Substitutions in a minibinder against Shimia MoeB

The target was the molybdopterin biosynthesis protein MoeB from Shimia: MNTSNTRRVLTRRAFLTLGGAAAVTATAAFLAWPTQATSQRLTVEDTHQKAAKGEIVLIDIRRPDEWARSGVPEHAIPIDMRRKDFFEAATAAAKGKPIALICARGVRSRRVYQNFHASGLTNVFDVPEGMLGSSAGPGWLSKGLPTVTYDRDR

The starting design was a 67-residue minibinder: DNEEEIERLIEEIIEKIEKIEILQIKLKKVEENPESEEDEYKIYMLPYEIDENIEKIMSVQDELRKL

Structure prediction before any mutation:
């Protein structure tokens, strides 16, 4: 008997036989696997105020389809993190100012933050609430902070 | 009734978990034996693909909480 196939079937059935809330809790615990939190973090409100004052450069690191769907945070520079030149583009956009990183729910921005620190760029903040919210808070959109329309075809 | 929608959302979570597992196995294999510049780029990008699937699961979890 192939124990590998049996384990996969049992795993799917365990998730399906759990109630909705219990399944969400088990999934969250599995995916919330301990990772090092960012030590330099901003709320979405502080991020907006600092970006508006020119004290930081806010970078929205999401995909263009995400920018088109939600808009881009007011005062943010949209730079897709998938670009091979992302680090160079972000540092050029910052022009020596602190960078604040925002994504959808703080997962991607935490990894970018960690990679920037590993590369020696430490004047960086994470925005862990993201656009859509996370355990850090409701996020840019739910808090009613302003966005700018992004037109992919321009 | 929400029972059908709840089951659909749970199945979506399971599909994303399975995708993450596949990506984690692929990443581990490439990290252990990188053979090309393409493999080096995969080591850079696969973690972000995993992260995107995690964020999709969080969005499905939000939908479940509203039901």
């Amino acid at each position: 008997m192939n124990t590998s196939n049996t384990r996969r079937v049992l795993t799917r059935r365990a998730f399906l036989t759990l109630g909705g809330a219990a399944a969400v809790t088990a999934t969250a615990a599995f995916l919330a696997w301990p990772t090092q939190a960012t030590s330099q973090r901003l709320t979405v409100e502080d991020t907006h105020q600092k970006a508006a004052k020119g004290e930081i450069v806010l970078i929205d690191i999401r995909r263009p389809d995400e920018w088109a769907r939600s808009g881009v945070p007011e005062h943010a520079i949209p730079i897709d993190m998938r670009r091979k030149d992302f680090f160079e583009a972000a540092t050029a956009a910052a022009k020596g100012k602190p960078i604040a990183l925002i994504c959808a729910r703080g997962v991607r921005s935490r990894r970018v933050y960690q990679n920037f620190h590993a590369s020696g760029l430490t004047n960086v903040f994470d925005v862990p609430e993201g656009m859509l919210g996370s355990s850090a808070g409701p996020g840019w959109l739910s808090k009613g902070l302003p966005t700018v329309t992004y037109d992919r075809d321009r | 009734d929400n029972e059908e929608e709840i089951e659909r959302l749970i199945e979506e979570i399971i599909e994303k978990i399975e995708k993450i597992e596949i990506l984690q196995i692929k990443l581990k294999k490439v990290e252990e034996n990188p053979e090309s510049e393409e493999d080096e780029y995969k080591i850079y990008m696969l973690p972000y693909e995993i992260d995107e699937n995690i964020e999709k699961i969080m969005s499905v979890q939000d939908e479940l909480r509203k039901l």

The binder's second helix lay along a positively charged site formed by target Arg63, Arg82, Lys84, Arg105, Arg108 and Arg111, with Met81 and Val107 offering nonpolar surface. Its first helix met the target's N-terminal region. All structures were predicted, and every effect on binding was judged from the computed interface rather than measured. Each variant made substitutions in the best binder so far, the incumbent, and was compared with it.

Incorporating Pro47 to Glu and Glu55 to Asp was predicted to boost affinity. Glu47 added a salt bridge to target Arg111, which proline had only rested against, and removing proline may have steadied the helix. The shorter Asp55 kept its salt bridge to target Arg108 but lost its hydrogen bonds to the nearby backbone. Binder Glu38 also paired with target Lys84. Glu47 seemed the likelier source of the gain, though it was not isolated. Both substitutions entered the incumbent.

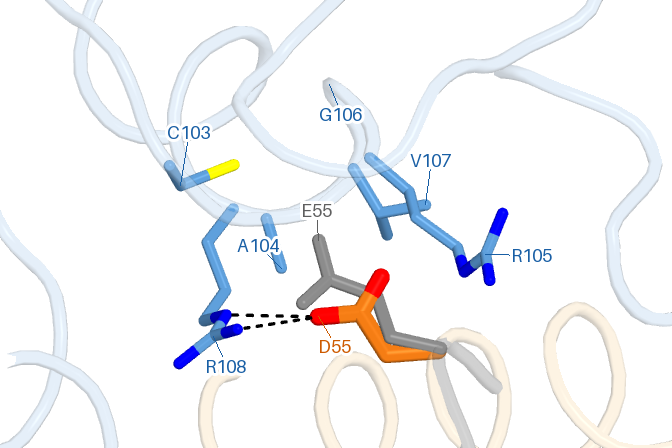
Glu55 to Asp beside target Cys103 through Arg108, with the old side chain gray, the new one orange and target residues blue. The close-ups each come from a single predicted structure, whose polar contacts are dashed; the text follows the consensus of the predictions, so the two can differ.

For Tyr44 to Met, Ile54 to Tyr and Ser59 to Gln, the prediction was a steep decline from the incumbent. Tyr44 had hydrogen-bonded to the backbone of target Met81, Ile54 had touched target Leu31 and Val107, and Ser59 had hydrogen-bonded to target Arg105. The variant could not be placed reliably, so its new contacts were unknown.

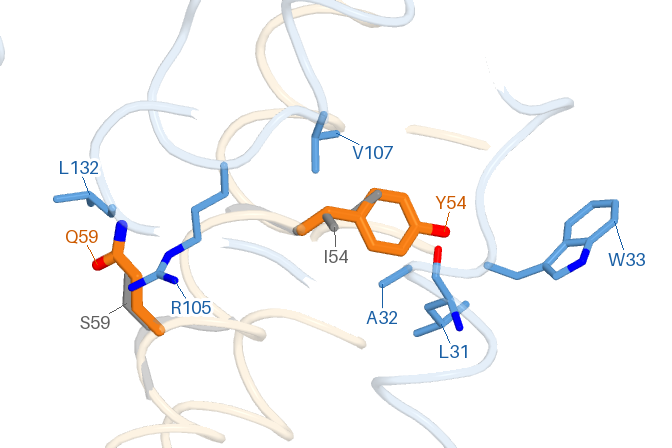
Ile54 to Tyr and Ser59 to Gln, laid onto the incumbent's pose near target Leu31, Arg105 and Val107.

Here Tyr44 to Phe with Met45 to Phe sharply lowered predicted binding. Phe44 still touched target Met81 but had no hydroxyl to bond to its backbone, and Phe45 lost methionine's contact with target Arg82. Binder Glu38 also parted from target Lys84. Either substitution could have been responsible.

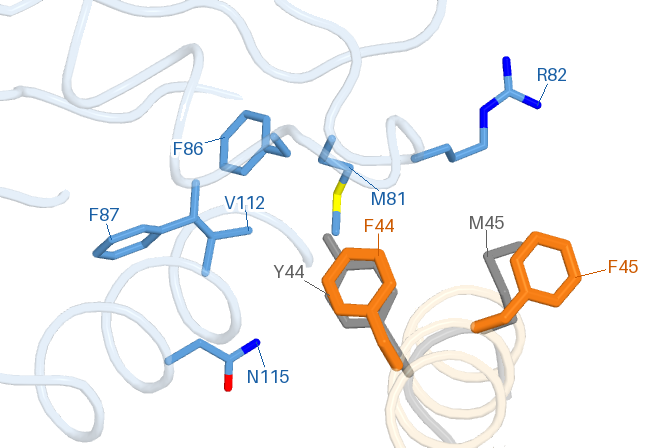
Tyr44 to Phe and Met45 to Phe near target Met81 and Arg82.

After Glu47 to Asp and Tyr48 to Gln, the computed affinity was much lower. No dependable pose emerged. The substitutions shortened the acid facing target Arg111 and removed a ring that had lain against target Met81, Arg82 and Arg108, a surface glutamine might cover poorly.

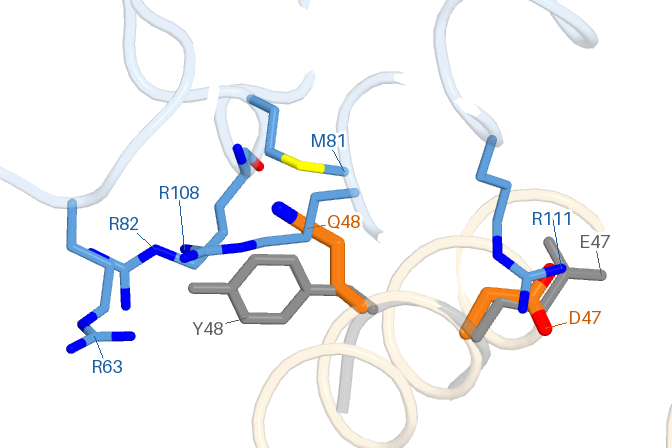
Glu47 to Asp and Tyr48 to Gln, laid onto the incumbent's pose near target Met81, Arg108 and Arg111.

In the model, Glu11 to Asp, Glu52 to Asp and Asp62 to Asn left the binder about as good at binding as before. The shorter acids kept their salt bridges, Asp11 to target Arg12 and Asp52 to target Arg63 and Arg108. Neutral Asn62 only grazed target Arg105, a loss perhaps offset by a new hydrogen bond from binder Tyr48 to target Arg63. The incumbent stayed.

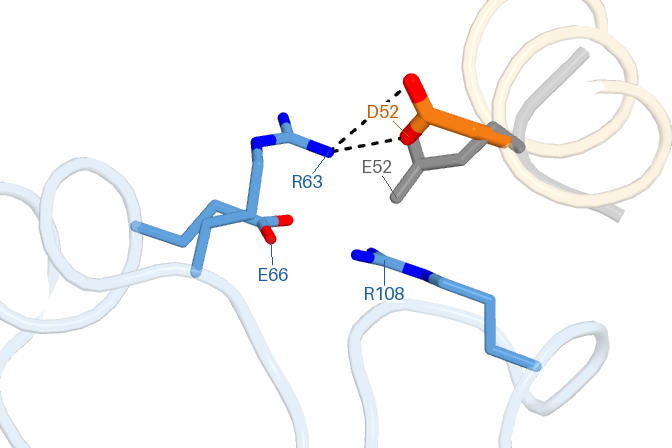
Glu52 to Asp near target Arg63, Glu66 and Arg108.

Incorporating Met45 to His, Met58 to Leu and Asp62 to Ala was predicted to reduce affinity greatly. Met45 had touched target Arg82, Met58 had touched target Arg105 and Ser134, and Asp62 had paired with that same Arg105. None of the replacements held a steady contact. The binder shifted, and its Glu47 lost the salt bridge to target Arg111.

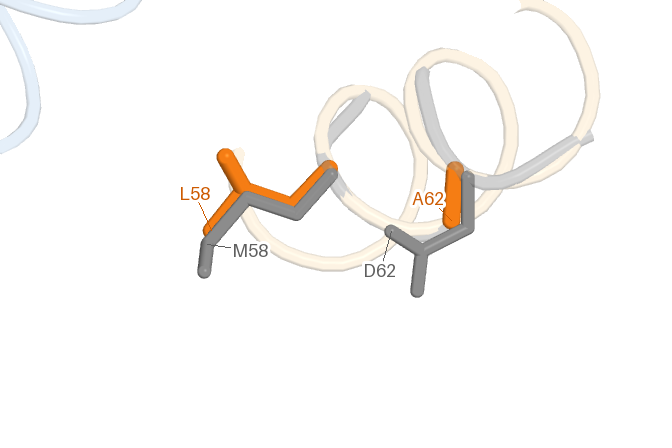
Met58 to Leu and Asp62 to Ala, with the old binder laid onto the new pose and no target residue near enough to draw.

The computed verdict on Tyr48 to Lys, Ile57 to Leu and Met58 to Gly was a large decline in affinity. Without a trustworthy pose, the causes could only be inferred. Lysine brought positive charge to a position beside target Arg82 and Arg108, while glycine removed a contacting side chain and tends to weaken helices. Binder Ile57 had made no lasting contact.

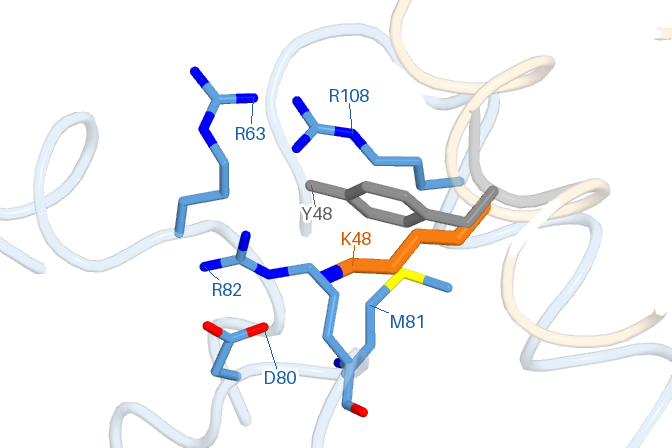
Tyr48 to Lys, laid onto the incumbent's pose near target Arg63, Arg82 and Arg108.

Tyr44 to Met with Met58 to Val lowered modelled binding severely. Met44 leaned on target Arg82, giving up tyrosine's contacts with target Met81 and Phe87, and the shorter Val58 scarcely reached target Arg105. The salt bridge from binder Glu47 to target Arg111 also disappeared.

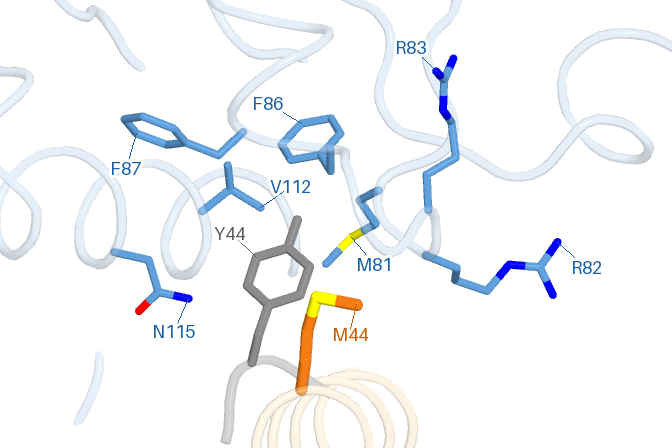
Tyr44 to Met near target Met81, Arg82 and Phe87.

After Tyr41 to Leu and Gln61 to Met, the expected affinity was far lower. Leu41 still touched target Lys84 but lost tyrosine's hydrogen bond to the backbone of target Arg82, and binder Glu38 no longer paired with that lysine. Binder position 61 had no stable contact in either form, which pointed toward Tyr41 without proving its role.

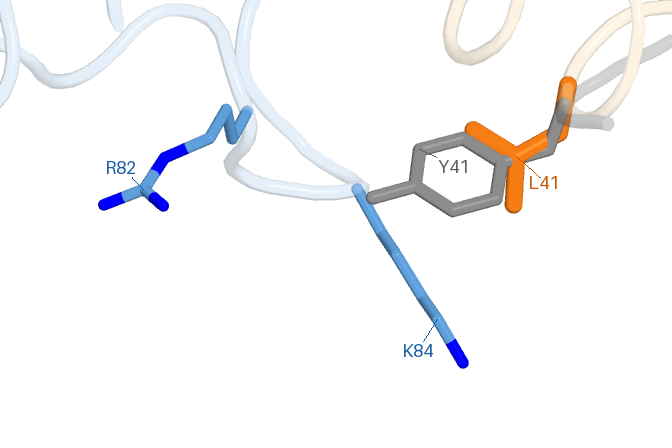
Tyr41 to Leu near target Arg82 and Lys84.

In the model, Ile14 to Trp, Asp51 to Val and Glu52 to Tyr appeared to leave the binder much worse at binding. The pose moved and all the new side chains found contacts, including Trp14 with target Arg7 and Leu10. However, replacing the acids removed salt bridges to target Arg111, Arg63 and Arg108. The added packing apparently could not replace charge pairing.

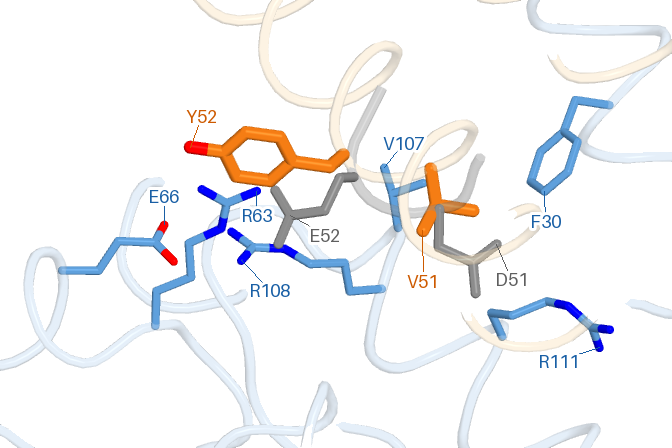
Asp51 to Val and Glu52 to Tyr near target Arg63, Val107, Arg108 and Arg111.

Incorporating Met45 to Phe and Glu47 to Asp was predicted to reduce affinity. Phe45 retained contact with target Arg82 and Asp47 kept the salt bridge to target Arg111, so the contacts did not explain the decline.

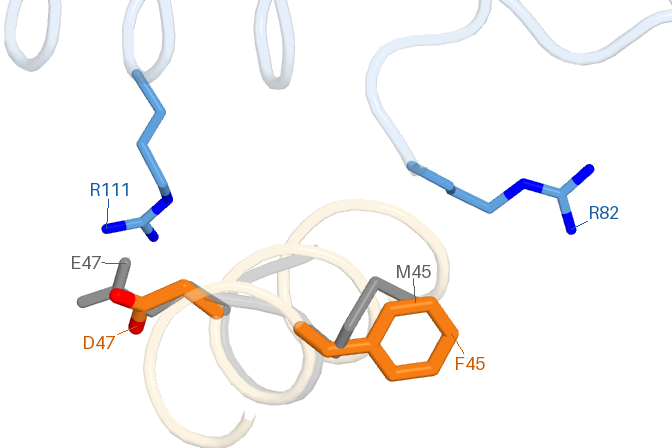
Met45 to Phe and Glu47 to Asp near target Arg82 and Arg111.

For Tyr48 to Phe and Glu52 to Gln, predicted affinity fell far below the incumbent's. Both substitutions roughly preserved shape, but one removed a hydroxyl and the other neutralized the acid paired with target Arg63 and Arg108. The lost charge was a plausible cause, though the pose was too uncertain to tell.

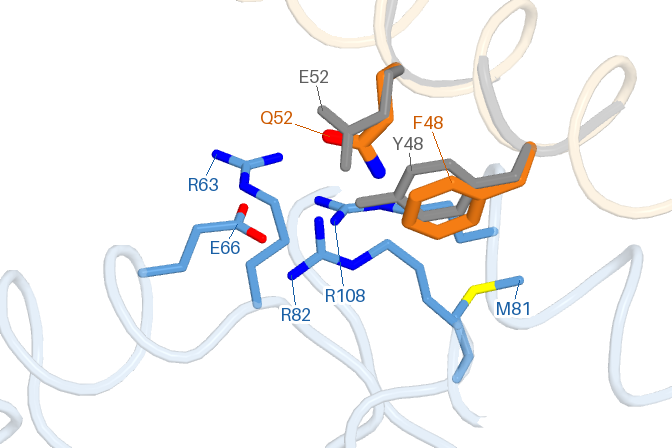
Tyr48 to Phe and Glu52 to Gln, laid onto the incumbent's pose near target Arg63, Met81 and Arg108.

Here Ile17 to Gln, Glu52 to Asp and Asp55 to Glu raised predicted binding. In a shifted pose, the restored Glu55 hydrogen-bonded to the backbone of target Arg105, Gly106, Val107 and Arg108 while keeping its salt bridge. A loop enters a helix there, an arrangement whose exposed amides suit a carboxylate long enough to reach them. Asp52 held target Arg63 and Arg108 without crowding the like-charged target Glu66, and Gln17 gave up contact with target Val24. The contacts suggested Glu55 as the main contributor, though it was not tested alone. This variant became the incumbent.

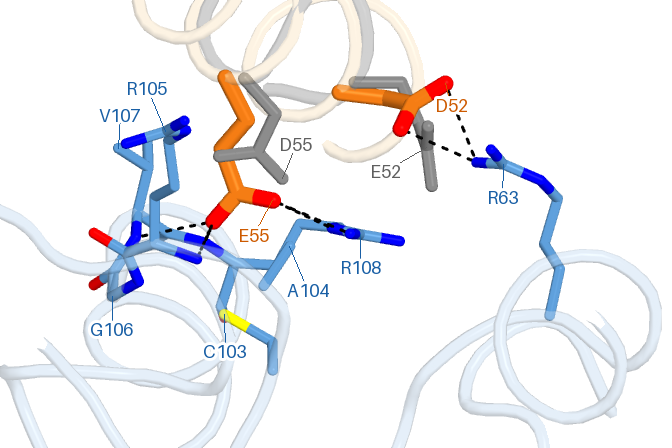
Asp55 to Glu and Glu52 to Asp near target Arg63 and Cys103 through Arg108, with the old binder laid onto the new pose.

After Glu15 to Gly, Tyr44 to Trp and Arg65 to Ala, the computed affinity was about the same. The pose shifted, and Trp44 kept the backbone hydrogen bond to target Met81 while reaching target Phe86, Val112 and Asn115. Binder positions 15 and 65 made no steady contact before or after. The substitutions were not kept.

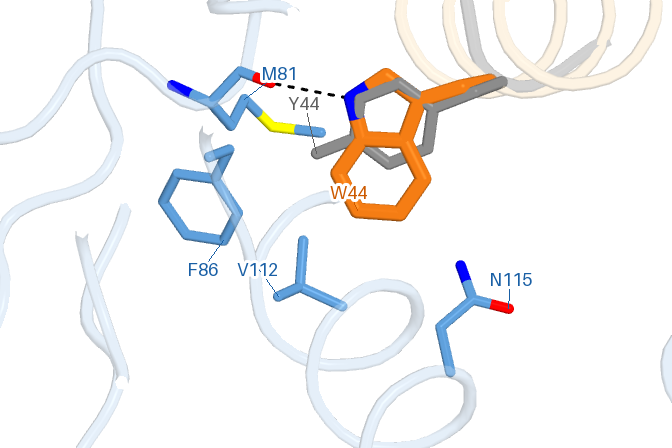
Tyr44 to Trp near target Met81, Phe86, Val112 and Asn115.

In the model, Tyr44 to Trp with Glu47 to Gln seemed to leave binding no better or worse. Gln47 touched target Arg111 without a salt bridge, while Trp44, in an altered pose, kept its bond to target Met81 and spread onto target Val112 and Asn115. Either the charge was dispensable or the larger ring compensated. The incumbent stood.

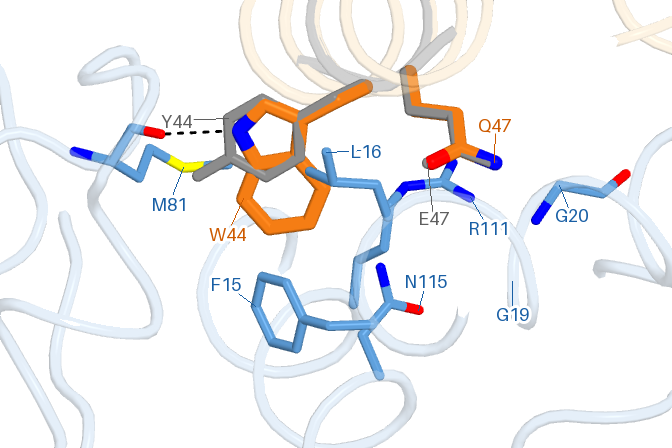
Tyr44 to Trp and Glu47 to Gln near target Met81, Arg111 and Asn115, with the old binder laid onto the new pose.

Incorporating Met45 to Phe and Asp52 to Asn was predicted to cut affinity heavily. No reliable pose was found. Asparagine lacked the charge that had paired with target Arg63 and Arg108, but Phe45 had also appeared in earlier declines, so the blame could not be divided.

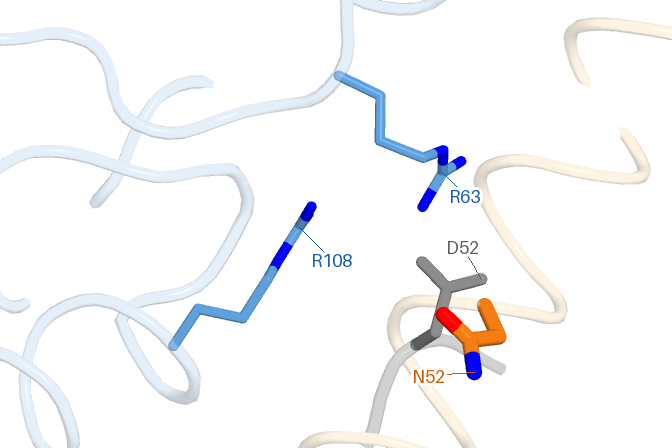
Asp52 to Asn near target Arg63 and Arg108.

The prediction for Asp52 to Glu with Glu55 to Arg was a large drop from the incumbent. The variant's placement was uncertain. Since earlier incumbents had carried Glu52, suspicion fell on Arg55, which put a positive group where an acid had engaged target Arg108 and the adjoining backbone.

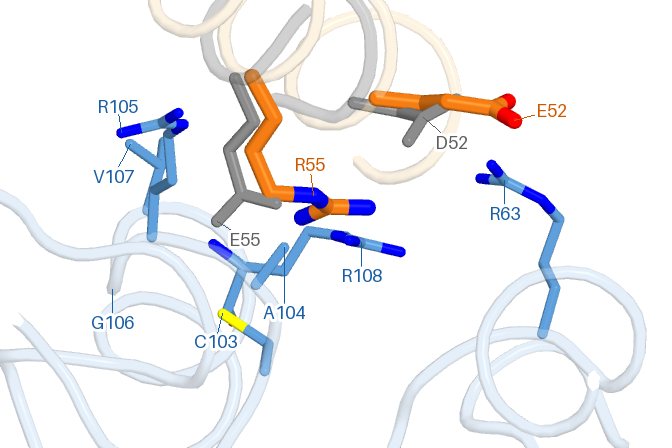
Asp52 to Glu and Glu55 to Arg, laid onto the incumbent's pose near target Arg63, Arg105 and Arg108.

Tyr44 to Trp with Ser59 to Thr kept modelled binding roughly steady. Thr59 preserved serine's hydrogen bond to target Arg105. The pose moved and Trp44 again reached target Phe86, Val112 and Asn115, but the wider contact brought no evident benefit, and the incumbent remained.

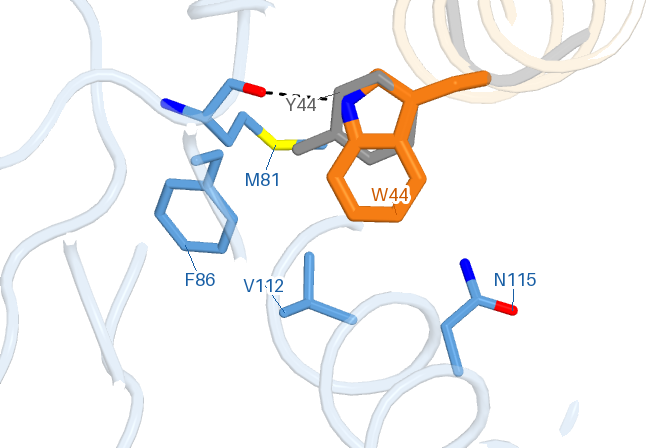
Tyr44 to Trp near target Met81, Phe86, Val112 and Asn115, with the old binder laid onto the new pose.

After Tyr44 to Phe and Ile54 to Lys, the predicted affinity was essentially unchanged. Phe44 touched target Met81 without the hydrogen bond, and Lys54 took over isoleucine's contact with target Val107. As the pose shifted, binder Glu31 gained a salt bridge to target Arg13. The hydroxyl of Tyr44 thus looked dispensable in this setting. Neither substitution was adopted.

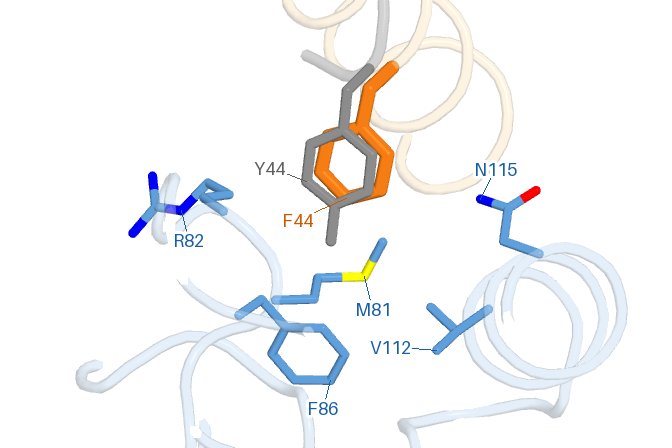
Tyr44 to Phe near target Met81, Arg82 and Phe86.

The best design overall carried Ile17 to Gln, Pro47 to Glu and Glu52 to Asp, with Glu55 restored. It had a confidently modelled interface and was predicted to bind far better than the starting design.

Its sequence was: DNEEEIERLIEEIIEKQEKIEILQIKLKKVEENPESEEDEYKIYMLEYEIDDNIEKIMSVQDELRKL

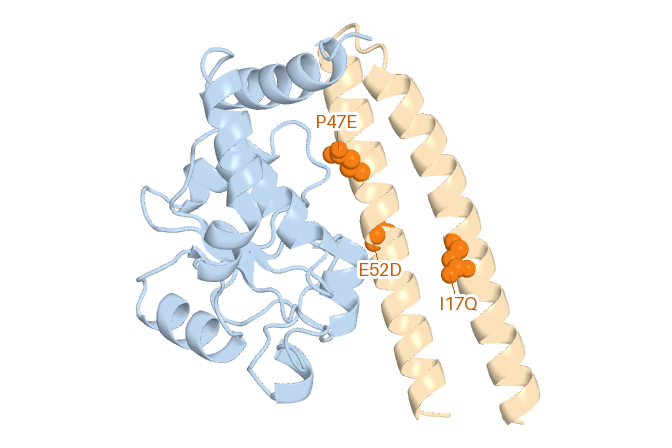
The final complex, with the target pale blue, the binder pale orange and side chains that differ from the start as orange spheres.

The predictions favored a second helix that presented acids to the target's arginines. Binder Glu55 reached the backbone from target Arg105 to Arg108, Asp or Glu at binder position 52 bridged target Arg63 and Arg108, and binder Glu47 and Asp51 paired with target Arg111. Charge seemed more negotiable at binder positions 47 and 62, where amides were tolerated alongside other substitutions.

Around those acids, the predictions favored keeping binder Tyr41, Met45 and Tyr48 against the stretch from target Met81 to Lys84, and binder Met58 with a small hydroxyl side chain at 59 against target Arg105. Binder position 44 suited an aromatic ring, with no clear gain from a larger one. Although no substitution was tested alone, the predictions argued against neutralizing binder positions 51 or 52, placing positive charge at 48 or 55, putting methionine at 44, or replacing Tyr41, Met45, Tyr48 or Met58.